How does a small protein grip a surface that is partly greasy and partly bare backbone? This site on XTP/dITP diphosphatase, from Candidatus Altarchaeota, sets aromatic and aliphatic side chains beside glycine-rich loops and scattered charges. A binder must cover the nonpolar parts while compensating any polar groups it strips of water.

The target sequence: MELKFATSNPHKVSEANQVGRKYGIEFVQLEQDYPEIRDEDVRMVARAGAAYVFNIIREPVIVEDTGLFIEGLGGFPGSYSAFVFNKIENQGILGLMQGAGDRKAEFISAIGYCDIDGVQIFDGAVRGSIGTEITGTAGFGYDSIFIPDGHEKTFGENPKLKAEVSHRMKAFDKFCKFIAECWD

The starting minibinder, 90 residues long: MKKMTVKEKRKRLIKRAEGLIRFLNFLKENDYIDDEDFDEIIKLLEEVLEFLKEIEDEKLAEVAKDIAEFLLNIFSYISEYFKRKKKEKQ

A model of the two together, with the target as the first chain:
């Protein structure tokens, strides 16, 4: 079964398909622009995005929004994580962390699914911390500074670990189980 | 989602305002922005920070949503600034 995934980020589609293959689901990238609403909660951003894209294409569709929430920065960058990364990258985040104190962080991924029956939300989270230096080159975005709880290496140093425990993996696992049950 | 207490909301809003101030100062120090409007925004954020530290819990509960929305609107202003600057270089 194929499902359209409205995103400009092919890494997200690749990660989604790592999960979807276990359930017989193939996510197909749809380059449909949609406005991202101004909300701290990535679930609300995903909900609005899914509804918007469905109203345009009139076909079942998902969107995904991800945020990195850093405790020492009051949840910054949060739902603006992509914008902040594009401007200051990982080195910039490490600079902001000097003097911030609390390095605890959480990645949250929210999938908005919309069909004729409305919008449903599926999310996943992974807790961790911001490392003191950029390490590893795998993955994308903040992966080279995020160390998941219970581990010593960043997602950038250990892409196999990311594929097992990441926020996006958890969100897509919930979504794919929901869709598989609807087809049974 | 668990509902945050007023004390938790205060702490999170304070850290958010501090994070925004750090972000804007980083942008200035690295020459990403040089507009005097950002100096005024940083000053306003510092005033909001002091307000958050001093306001009573009951009154904070009444305005916390408005303060959170103000902090979100700062990102919108920054985003529009970079869009304008990109167009001026073209």
């Amino acid at each position: 079964m194929e499902l359209k995934f409205a995103t400009s980020n092919p890494h997200k589609v690749s990660e989604a398909n790592q999960v979807g293959r276990k359930y017989g689901i193939e996510f197909v990238q749809l380059e449909q622009d949609y406005p991202e609403i101004r909300d701290e909660d990535v679930r609300m951003v995903a909900r609005a995005g899914a509804a918007y894209v469905f109203n345009i294409i009139r076909e079942p569709v998902i969107v995904e929004d991800t945020g990195l929430f850093i405790e020492g920065l009051g949840g910054f960058p949060g739902s603006y994580s992509a914008f902040v990364f594009n401007k200051i990258e990982n080195q910039g985040i490490l600079g902001l962390m000097q003097g911030a104190g609390d390095r605890k962080a959480e990645f949250i991924s929210a999938i908005g699914y919309c069909d004729i029956d409305g919008v449903q939300i599926f999310d996943g989270a992974v807790r961790g911390s911001i490392g003191t230096e950029i390490t590893g080159t795998a993955g994308f975005g903040y992966d080279s500074i995020f160390i998941p709880d219970g581990h010593e290496k960043t997602f950038g140093e250990n892409p196999k670990l990311k594929a097992e425990v990441s926020h996006r993996m958890k969100a897509f696992d919930k979504f794919c189980k929901f869709i598989a049950e609807c087809w049974d | 989602m668990k509902k945050m207490t007023v004390k938790e909301k205060r702490k999170r809003l304070i850290k958010r305002a501090e994070g925004l101030i750090r972000f804007l100062n980083f942008l200035k120090e690295n020459d990403y922005i040089d507009d005097e409007d950002f100096d005024e925004i940083i000053k306003l954020l510092e005033e909001v920070l002091e307000f958050l530290k001093e306001i009573e819990d009951e009154k904070l509960a009444e305005v916390a949503k408005d303060i959170a929305e103000f902090l979100l609107n700062i990102f919108s202003y920054i985003s529009e600034y970079f869009k304008r600057k990109k167009k001026e270089k073209q």

All structures and binding changes here are predicted by computation, not measured. The binder meets the target with helices 1 and 3. Substitutions are always in the binder, and each mutant is built from and compared with the working design, the best so far.

Suppose only mutants with better predicted binding are worth keeping. Does Phe26→Trp with Ser76→Ile qualify? It does, by a wide margin, and becomes the working design. In helix 1, Phe26 lay against target Ile88, Gly92 and Leu96; the larger tryptophan covers target Gln91, Gly95 and Gln98. In helix 3, Ile76 trades serine's hydrogen bond to target Arg38 for nonpolar contact with target Phe83. The binder shifts, and its Arg12, Lys15 and Arg22 find new backbone hydrogen bonds. Either substitution, or both, could be responsible.

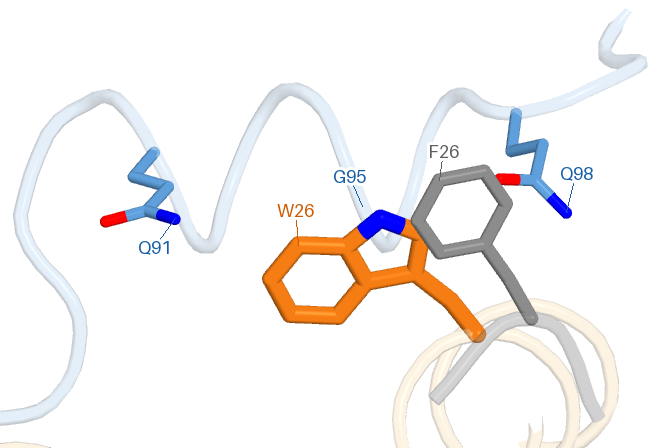
Phe26→Trp by target Gln91, Gly95 and Gln98, with the old binder laid onto the new pose, the old side chain gray, the new one orange and target residues blue. These views use one predicted model apiece and draw its polar contacts as dashes; the text goes by what most predictions agree on, which may be fewer bonds.

What does Leu72→Ala with Phe82→Tyr do to predicted binding? It impairs it severely. Both lie in helix 3. Leu72 rested on target Tyr80, which alanine no longer reaches. Tyr82 keeps phenylalanine's contact with target Ile88 but loses target Gln91, and binder Glu69 loses its salt bridge to target Arg38. Reduced packing is a plausible cause.

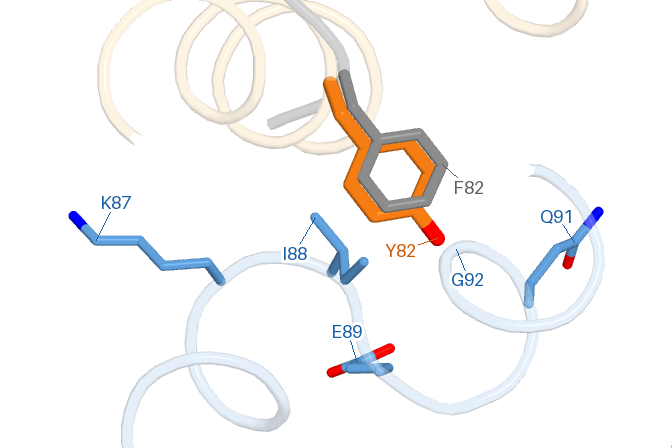
Phe82→Tyr near target Lys87, Ile88 and Gln91.

Up, down or flat: where does Arg22→Leu with Phe82→Arg send predicted binding? Far down. Arg22, in helix 1, hydrogen-bonded to the backbone of target Gly72 and Leu96, which leucine's side chain cannot do. Arg82 puts a charge where a ring met target Ile88. The mutant has no reliable placement, so these explanations rest on the old contacts.

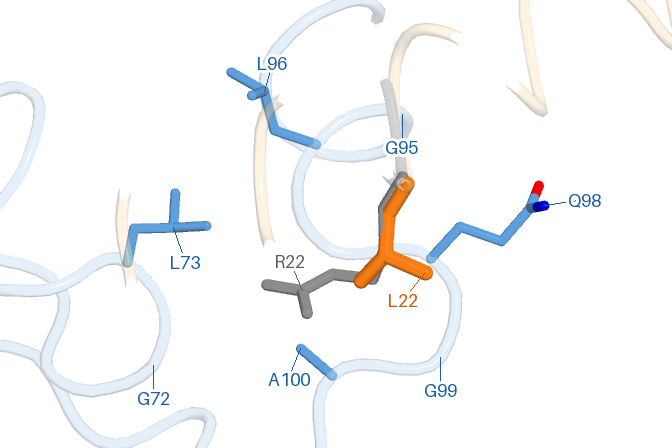
Arg22→Leu by target Gly72, Leu96 and Ala100, overlaid on the earlier pose.

What would you anticipate from Arg22→Glu with Tyr32→Phe? A steep predicted decline, with no dependable binding arrangement. Loop residue Tyr32 only grazed target Gln91. Position 22 is the likelier culprit, since glutamate cannot donate hydrogen bonds to backbone carbonyls as arginine can.

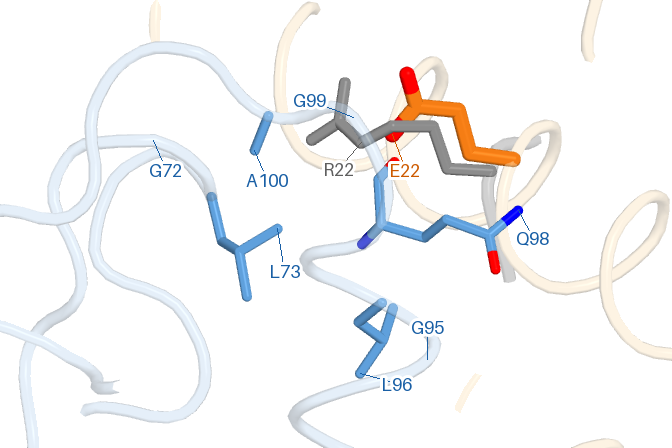
Arg22→Glu by target Gly72, Leu96 and Ala100, overlaid on the earlier pose.

Does Arg12→Lys with Arg16→Gly leave predicted binding unchanged? No, it falls sharply, and the complex becomes uncertain. Both helix 1 arginines hydrogen-bonded to the backbone of target Gly74, and Arg16 also paired with target Glu40 and lay against target Phe76. Lysine preserves the charge at 12, but glycine removes the side chain at 16 and may loosen the helix.

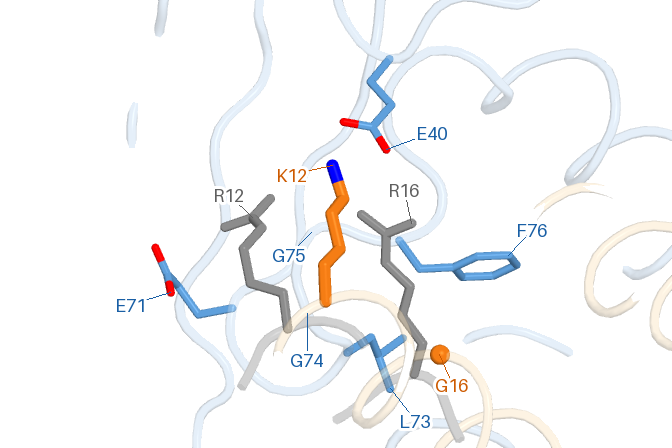
Arg12→Lys and Arg16→Gly near target Glu40, Gly74 and Phe76.

Does Arg22→Glu with Glu29→Lys hurt predicted binding? Yes, badly. Glu22 gives up arginine's backbone hydrogen bonds and merely brushes target Gly99. Further along helix 1, Lys29 loses glutamate's hydrogen bond to target Gln98. The binder shifts, and added helix 3 packing apparently fails to compensate.

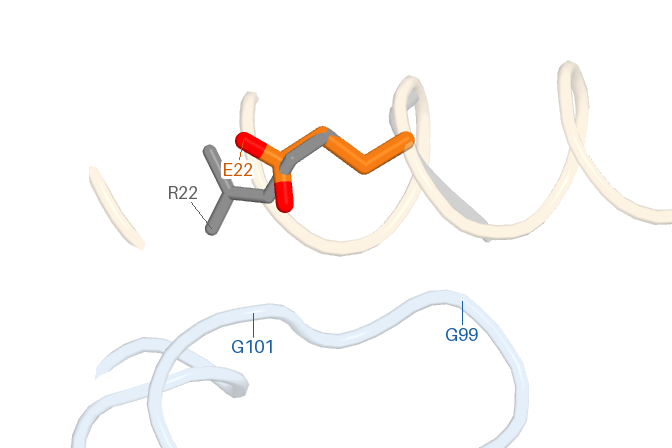
Arg22→Glu near target Gly99 and Gly101, with the old binder laid onto the new pose.

Does Arg22→Leu with Lys83→Ile earn a place by improving predicted binding? No, binding drops a long way. Leu22 still touches target Ala100 but lacks the backbone hydrogen bonds. In helix 3, Ile83 keeps contact with target Lys87 while removing a like charge beside it. Any relief from repulsion seems outweighed by losses along helix 1.

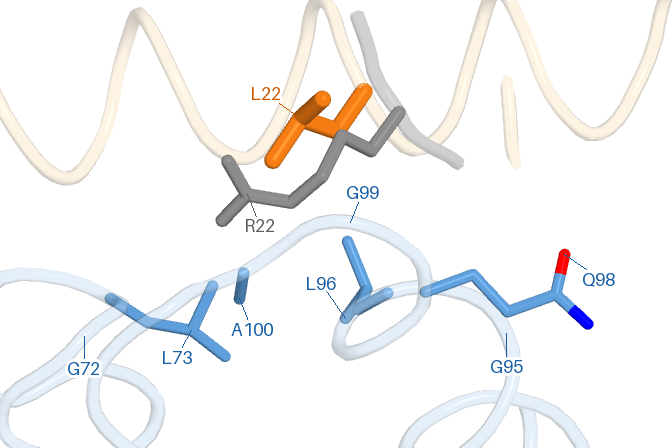
Arg22→Leu by target Gly72, Leu96 and Ala100.

What is the predicted effect of Leu20→Val with Lys83→Ser? It greatly weakens binding. Either residue at helix 1 position 20 scarcely meets target Leu96, while Ser83 trades packing against target Lys87 for a hydrogen bond to its backbone. Binder Trp26 and Glu29 both lose target Gln98. The local contacts do not explain this well; valine may suit the helix poorly.

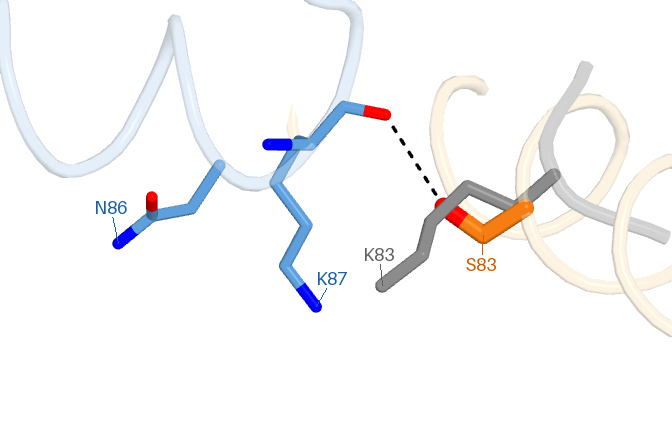
Lys83→Ser beside target Asn86 and Lys87.

Does Met1→Phe with Arg22→Tyr move predicted binding up, down or neither? Down, substantially. Phe1, in the terminal loop, reaches target Arg43 where methionine had no stable partner. Tyr22 lies against target Gly99 without arginine's backbone hydrogen bonds, and binder Trp26 loses target Gln91 and Gly95. A ring seems a poor stand-in for arginine here.

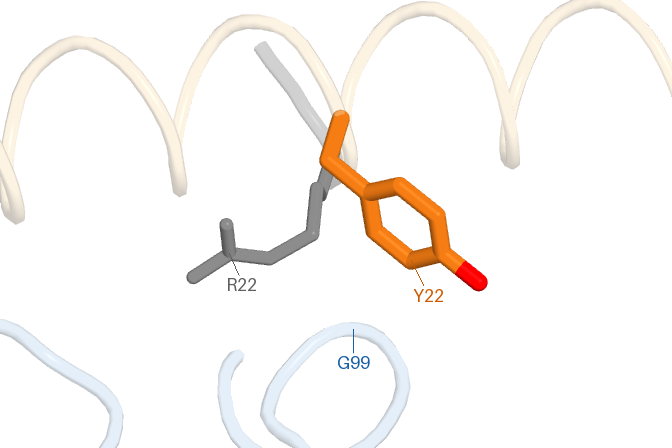
Arg22→Tyr near target Gly99, with the old binder laid onto the new pose.

If you tried Arg16→Phe with Phe82→Tyr, what would you expect? The prediction is a clear improvement, and both substitutions enter the working design. Phe16 gives up the salt bridge to target Glu40 and the hydrogen bond to target Gly74, but keeps contact with target Phe76. Tyr82 again rests on target Ile88. Binder Arg12 and Lys15 also lose their backbone hydrogen bonds. Aromatic packing may repay these polar losses, though neither substitution is tested alone. Since Tyr82 is acceptable here, Leu72→Ala now looks the likelier cause of the earlier decline.

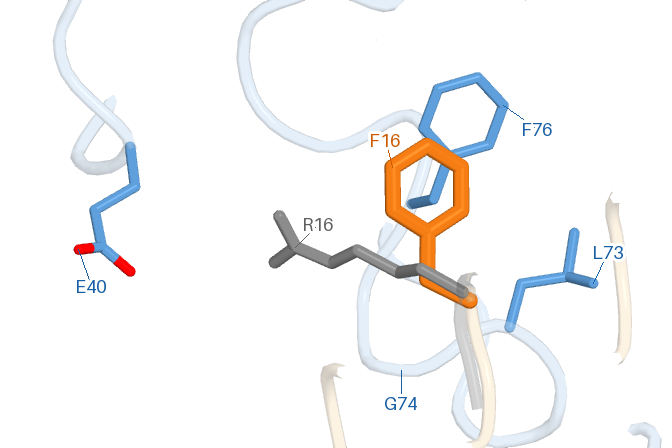
Arg16→Phe near target Glu40, Gly74 and Phe76.

Is predicted binding unchanged by Met4→Gln with Arg22→Lys? No, it plunges, leaving no trustworthy pose. Loop residue Met4 had no regular target contact, so suspicion falls on position 22. Lysine retains the charge, but probably cannot bridge target Gly72 and Leu96 as arginine's broad guanidinium group does.

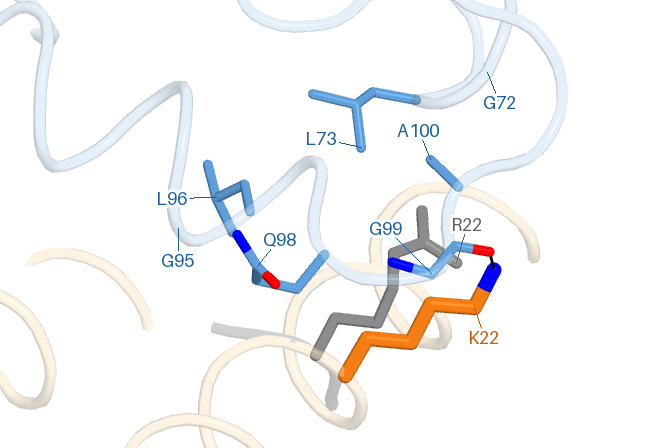
Arg22→Lys by target Gly72, Leu96 and Ala100.

Is Arg12→His with Lys15→Arg predicted to harm binding? Yes, heavily, and the binder's position becomes unclear. Arg12 lay against target Gly74, and Lys15 along target Gly72, Leu73 and Gly74. A ring or a bulkier charged tip may fit this loop poorly, but the contacts cannot say which.

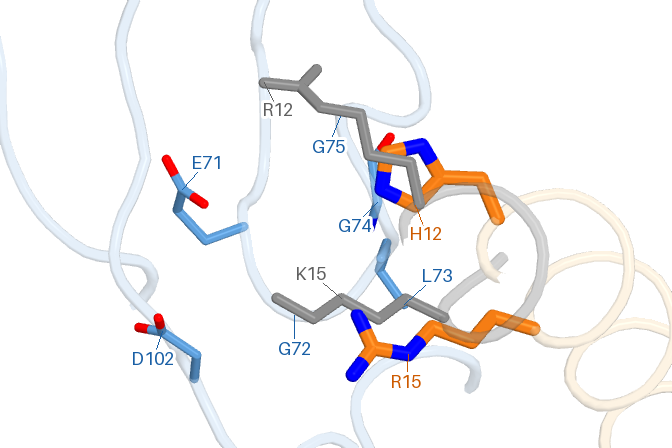
Arg12→His and Lys15→Arg beside target Gly72, Leu73 and Gly74.

If only predicted gains count, does Phe75→Asn with Tyr82→Trp qualify? It does not; binding is far weaker, with no convincing complex. In helix 3, Phe75 sat among target Phe76, Val84 and Ile88, nonpolar surroundings that should suit a small amide badly. Tryptophan may also be too bulky where Tyr82 met target Ile88.

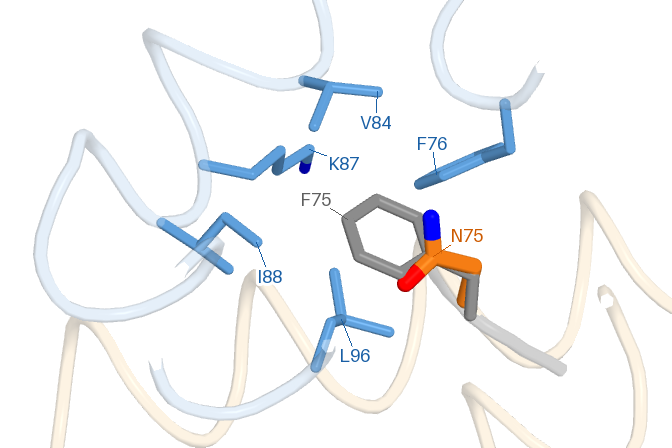
Phe75→Asn among target Phe76, Val84 and Ile88, overlaid on the earlier pose.

What does Glu69→Asp with Lys83→Gln do to modelled binding? It enhances it, and both are carried forward. In helix 3, Glu69 hardly reached target Arg38, and Asp69 has no consistent partner. Gln83 stays against target Lys87, now without a like charge, and adds a hydrogen bond to the backbone of target Asn86. That could explain the gain, although Asp69 may contribute. Serine and isoleucine also removed the charge, but had different companions and made no such bond to Asn86.

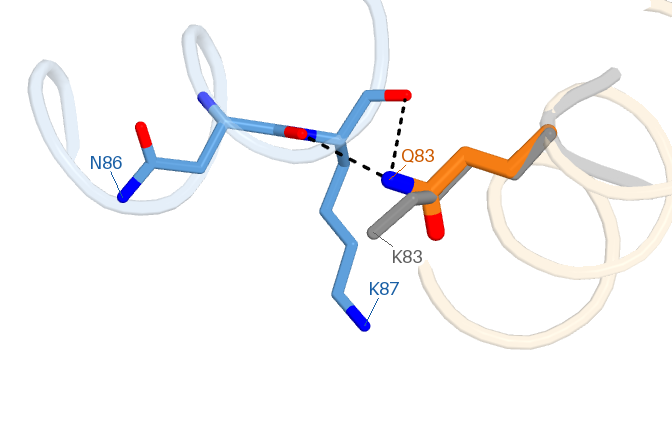
Lys83→Gln beside target Asn86 and Lys87.

Up, down or flat: what is predicted for Phe75→Leu with Ile76→Leu? Down, by a lot. Leu75 keeps target Phe76 and Ile88 but exchanges Val84 for Leu96. Leu76 retains target Phe83 and adds Lys87. Across the interface, binder Phe23, Trp26 and Glu29 each lose a contact. Both replacements are nonpolar, which suggests that shape matters too.

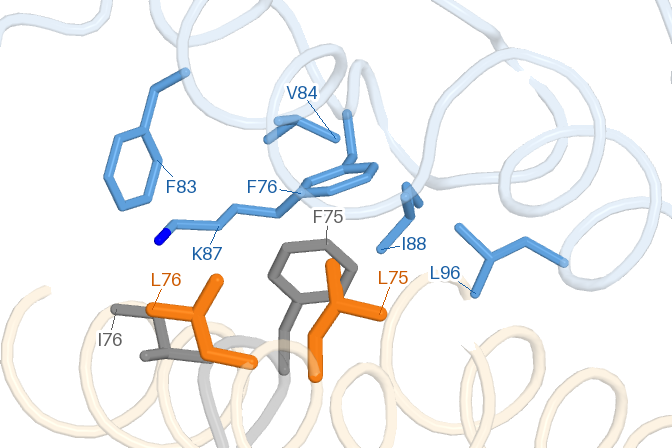
Phe75→Leu and Ile76→Leu near target Phe76, Phe83, Val84 and Ile88.

What would you expect of Glu80→Gln with Gln83→Leu? A large predicted decline. Glu80, in helix 3, formed a salt bridge with target Lys87, which neutral glutamine only skims. Leu83 still contacts that lysine but cannot hydrogen-bond to target Asn86. Losing either polar link, or both, probably accounts for the drop.

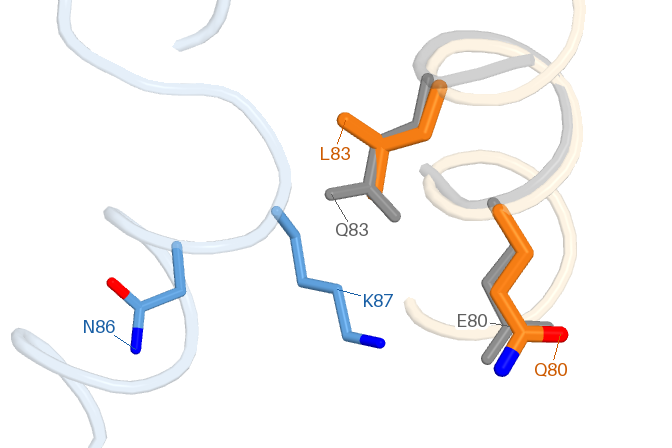
Glu80→Gln and Gln83→Leu beside target Asn86 and Lys87.

Does Arg12→Asn with Leu72→Met leave predicted binding as it is? Yes, about the same, so the working design stays. Asn12 meets target Gly74 as arginine did. Flexible Met72 keeps target Tyr80 and also reaches target Phe76 and Phe83, yet the extra contacts bring no net gain.

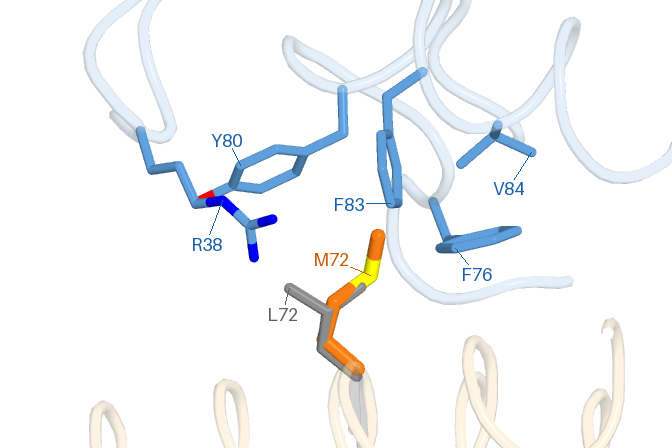
Leu72→Met near target Phe76, Tyr80 and Phe83.

Does Arg12→Asn with Lys15→Leu hurt predicted binding? No, it is essentially unchanged, and neither is adopted. Asn12 again touches target Gly74, while Leu15 keeps target Leu73 and Gly74 but loses Gly72. Both positive charges appear dispensable in this design, where these positions supply packing.

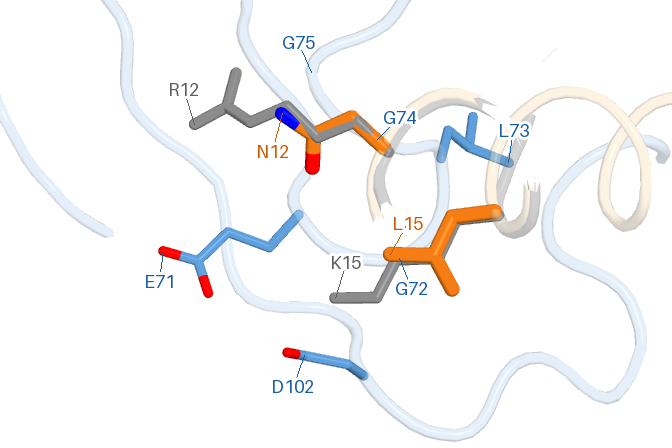
Arg12→Asn and Lys15→Leu beside target Gly72, Leu73 and Gly74.

The best design overall carries Arg16→Phe, Phe26→Trp, Glu69→Asp, Ser76→Ile, Phe82→Tyr and Lys83→Gln. Its interface is confidently modelled, and its predicted binding is far better than at the start.

Its sequence: MKKMTVKEKRKRLIKFAEGLIRFLNWLKENDYIDDEDFDEIIKLLEEVLEFLKEIEDEKLAEVAKDIADFLLNIFIYISEYYQRKKKEKQ

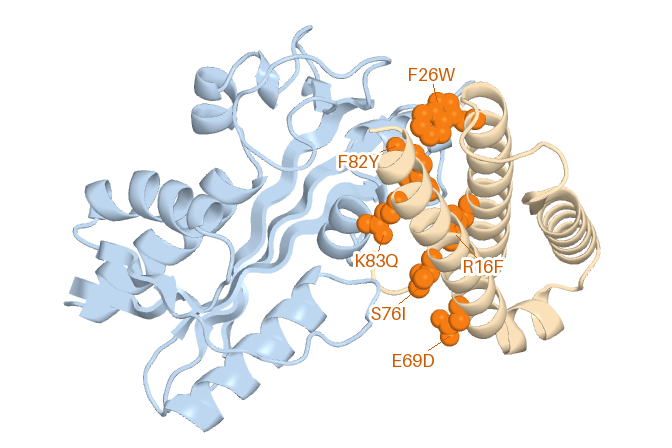
The final complex, with the target pale blue, the binder pale orange and side chains that differ from the start as orange spheres.

What, then, does this target want? The predictions favor a well-shaped nonpolar center. On helix 1, binder Phe16 meets target Phe76, binder Phe23 covers target Ile88 and Leu96, and binder Trp26 lies over target Gly95. On helix 3, they favor leucine or methionine at 72 against target Tyr80, phenylalanine at 75 by target Val84, isoleucine at 76 against target Phe83, and tyrosine or phenylalanine at 82 against target Ile88.

Around that center they favor specific polar partners. Binder Arg22, bonding to the backbone of target Gly72 and Leu96, has the strongest support, since every mutant replacing it fares far worse. Binder Glu29 suits target Gln98, binder Glu80 and Gln83 suit target Lys87 and Asn86, and binder Lys86 pairs with target Glu89. Positions 12 and 15 tolerate asparagine and leucine, though not the histidine and arginine pair.

Because substitutions always come in pairs, individual preferences remain inferences. With that caution, the predictions argue against replacing Arg22 even with lysine, cutting 16 or 72 down to glycine or alanine, reshaping 75 and 76, placing asparagine at 75 or arginine at 82, and removing the polar partners of target Asn86 and Lys87.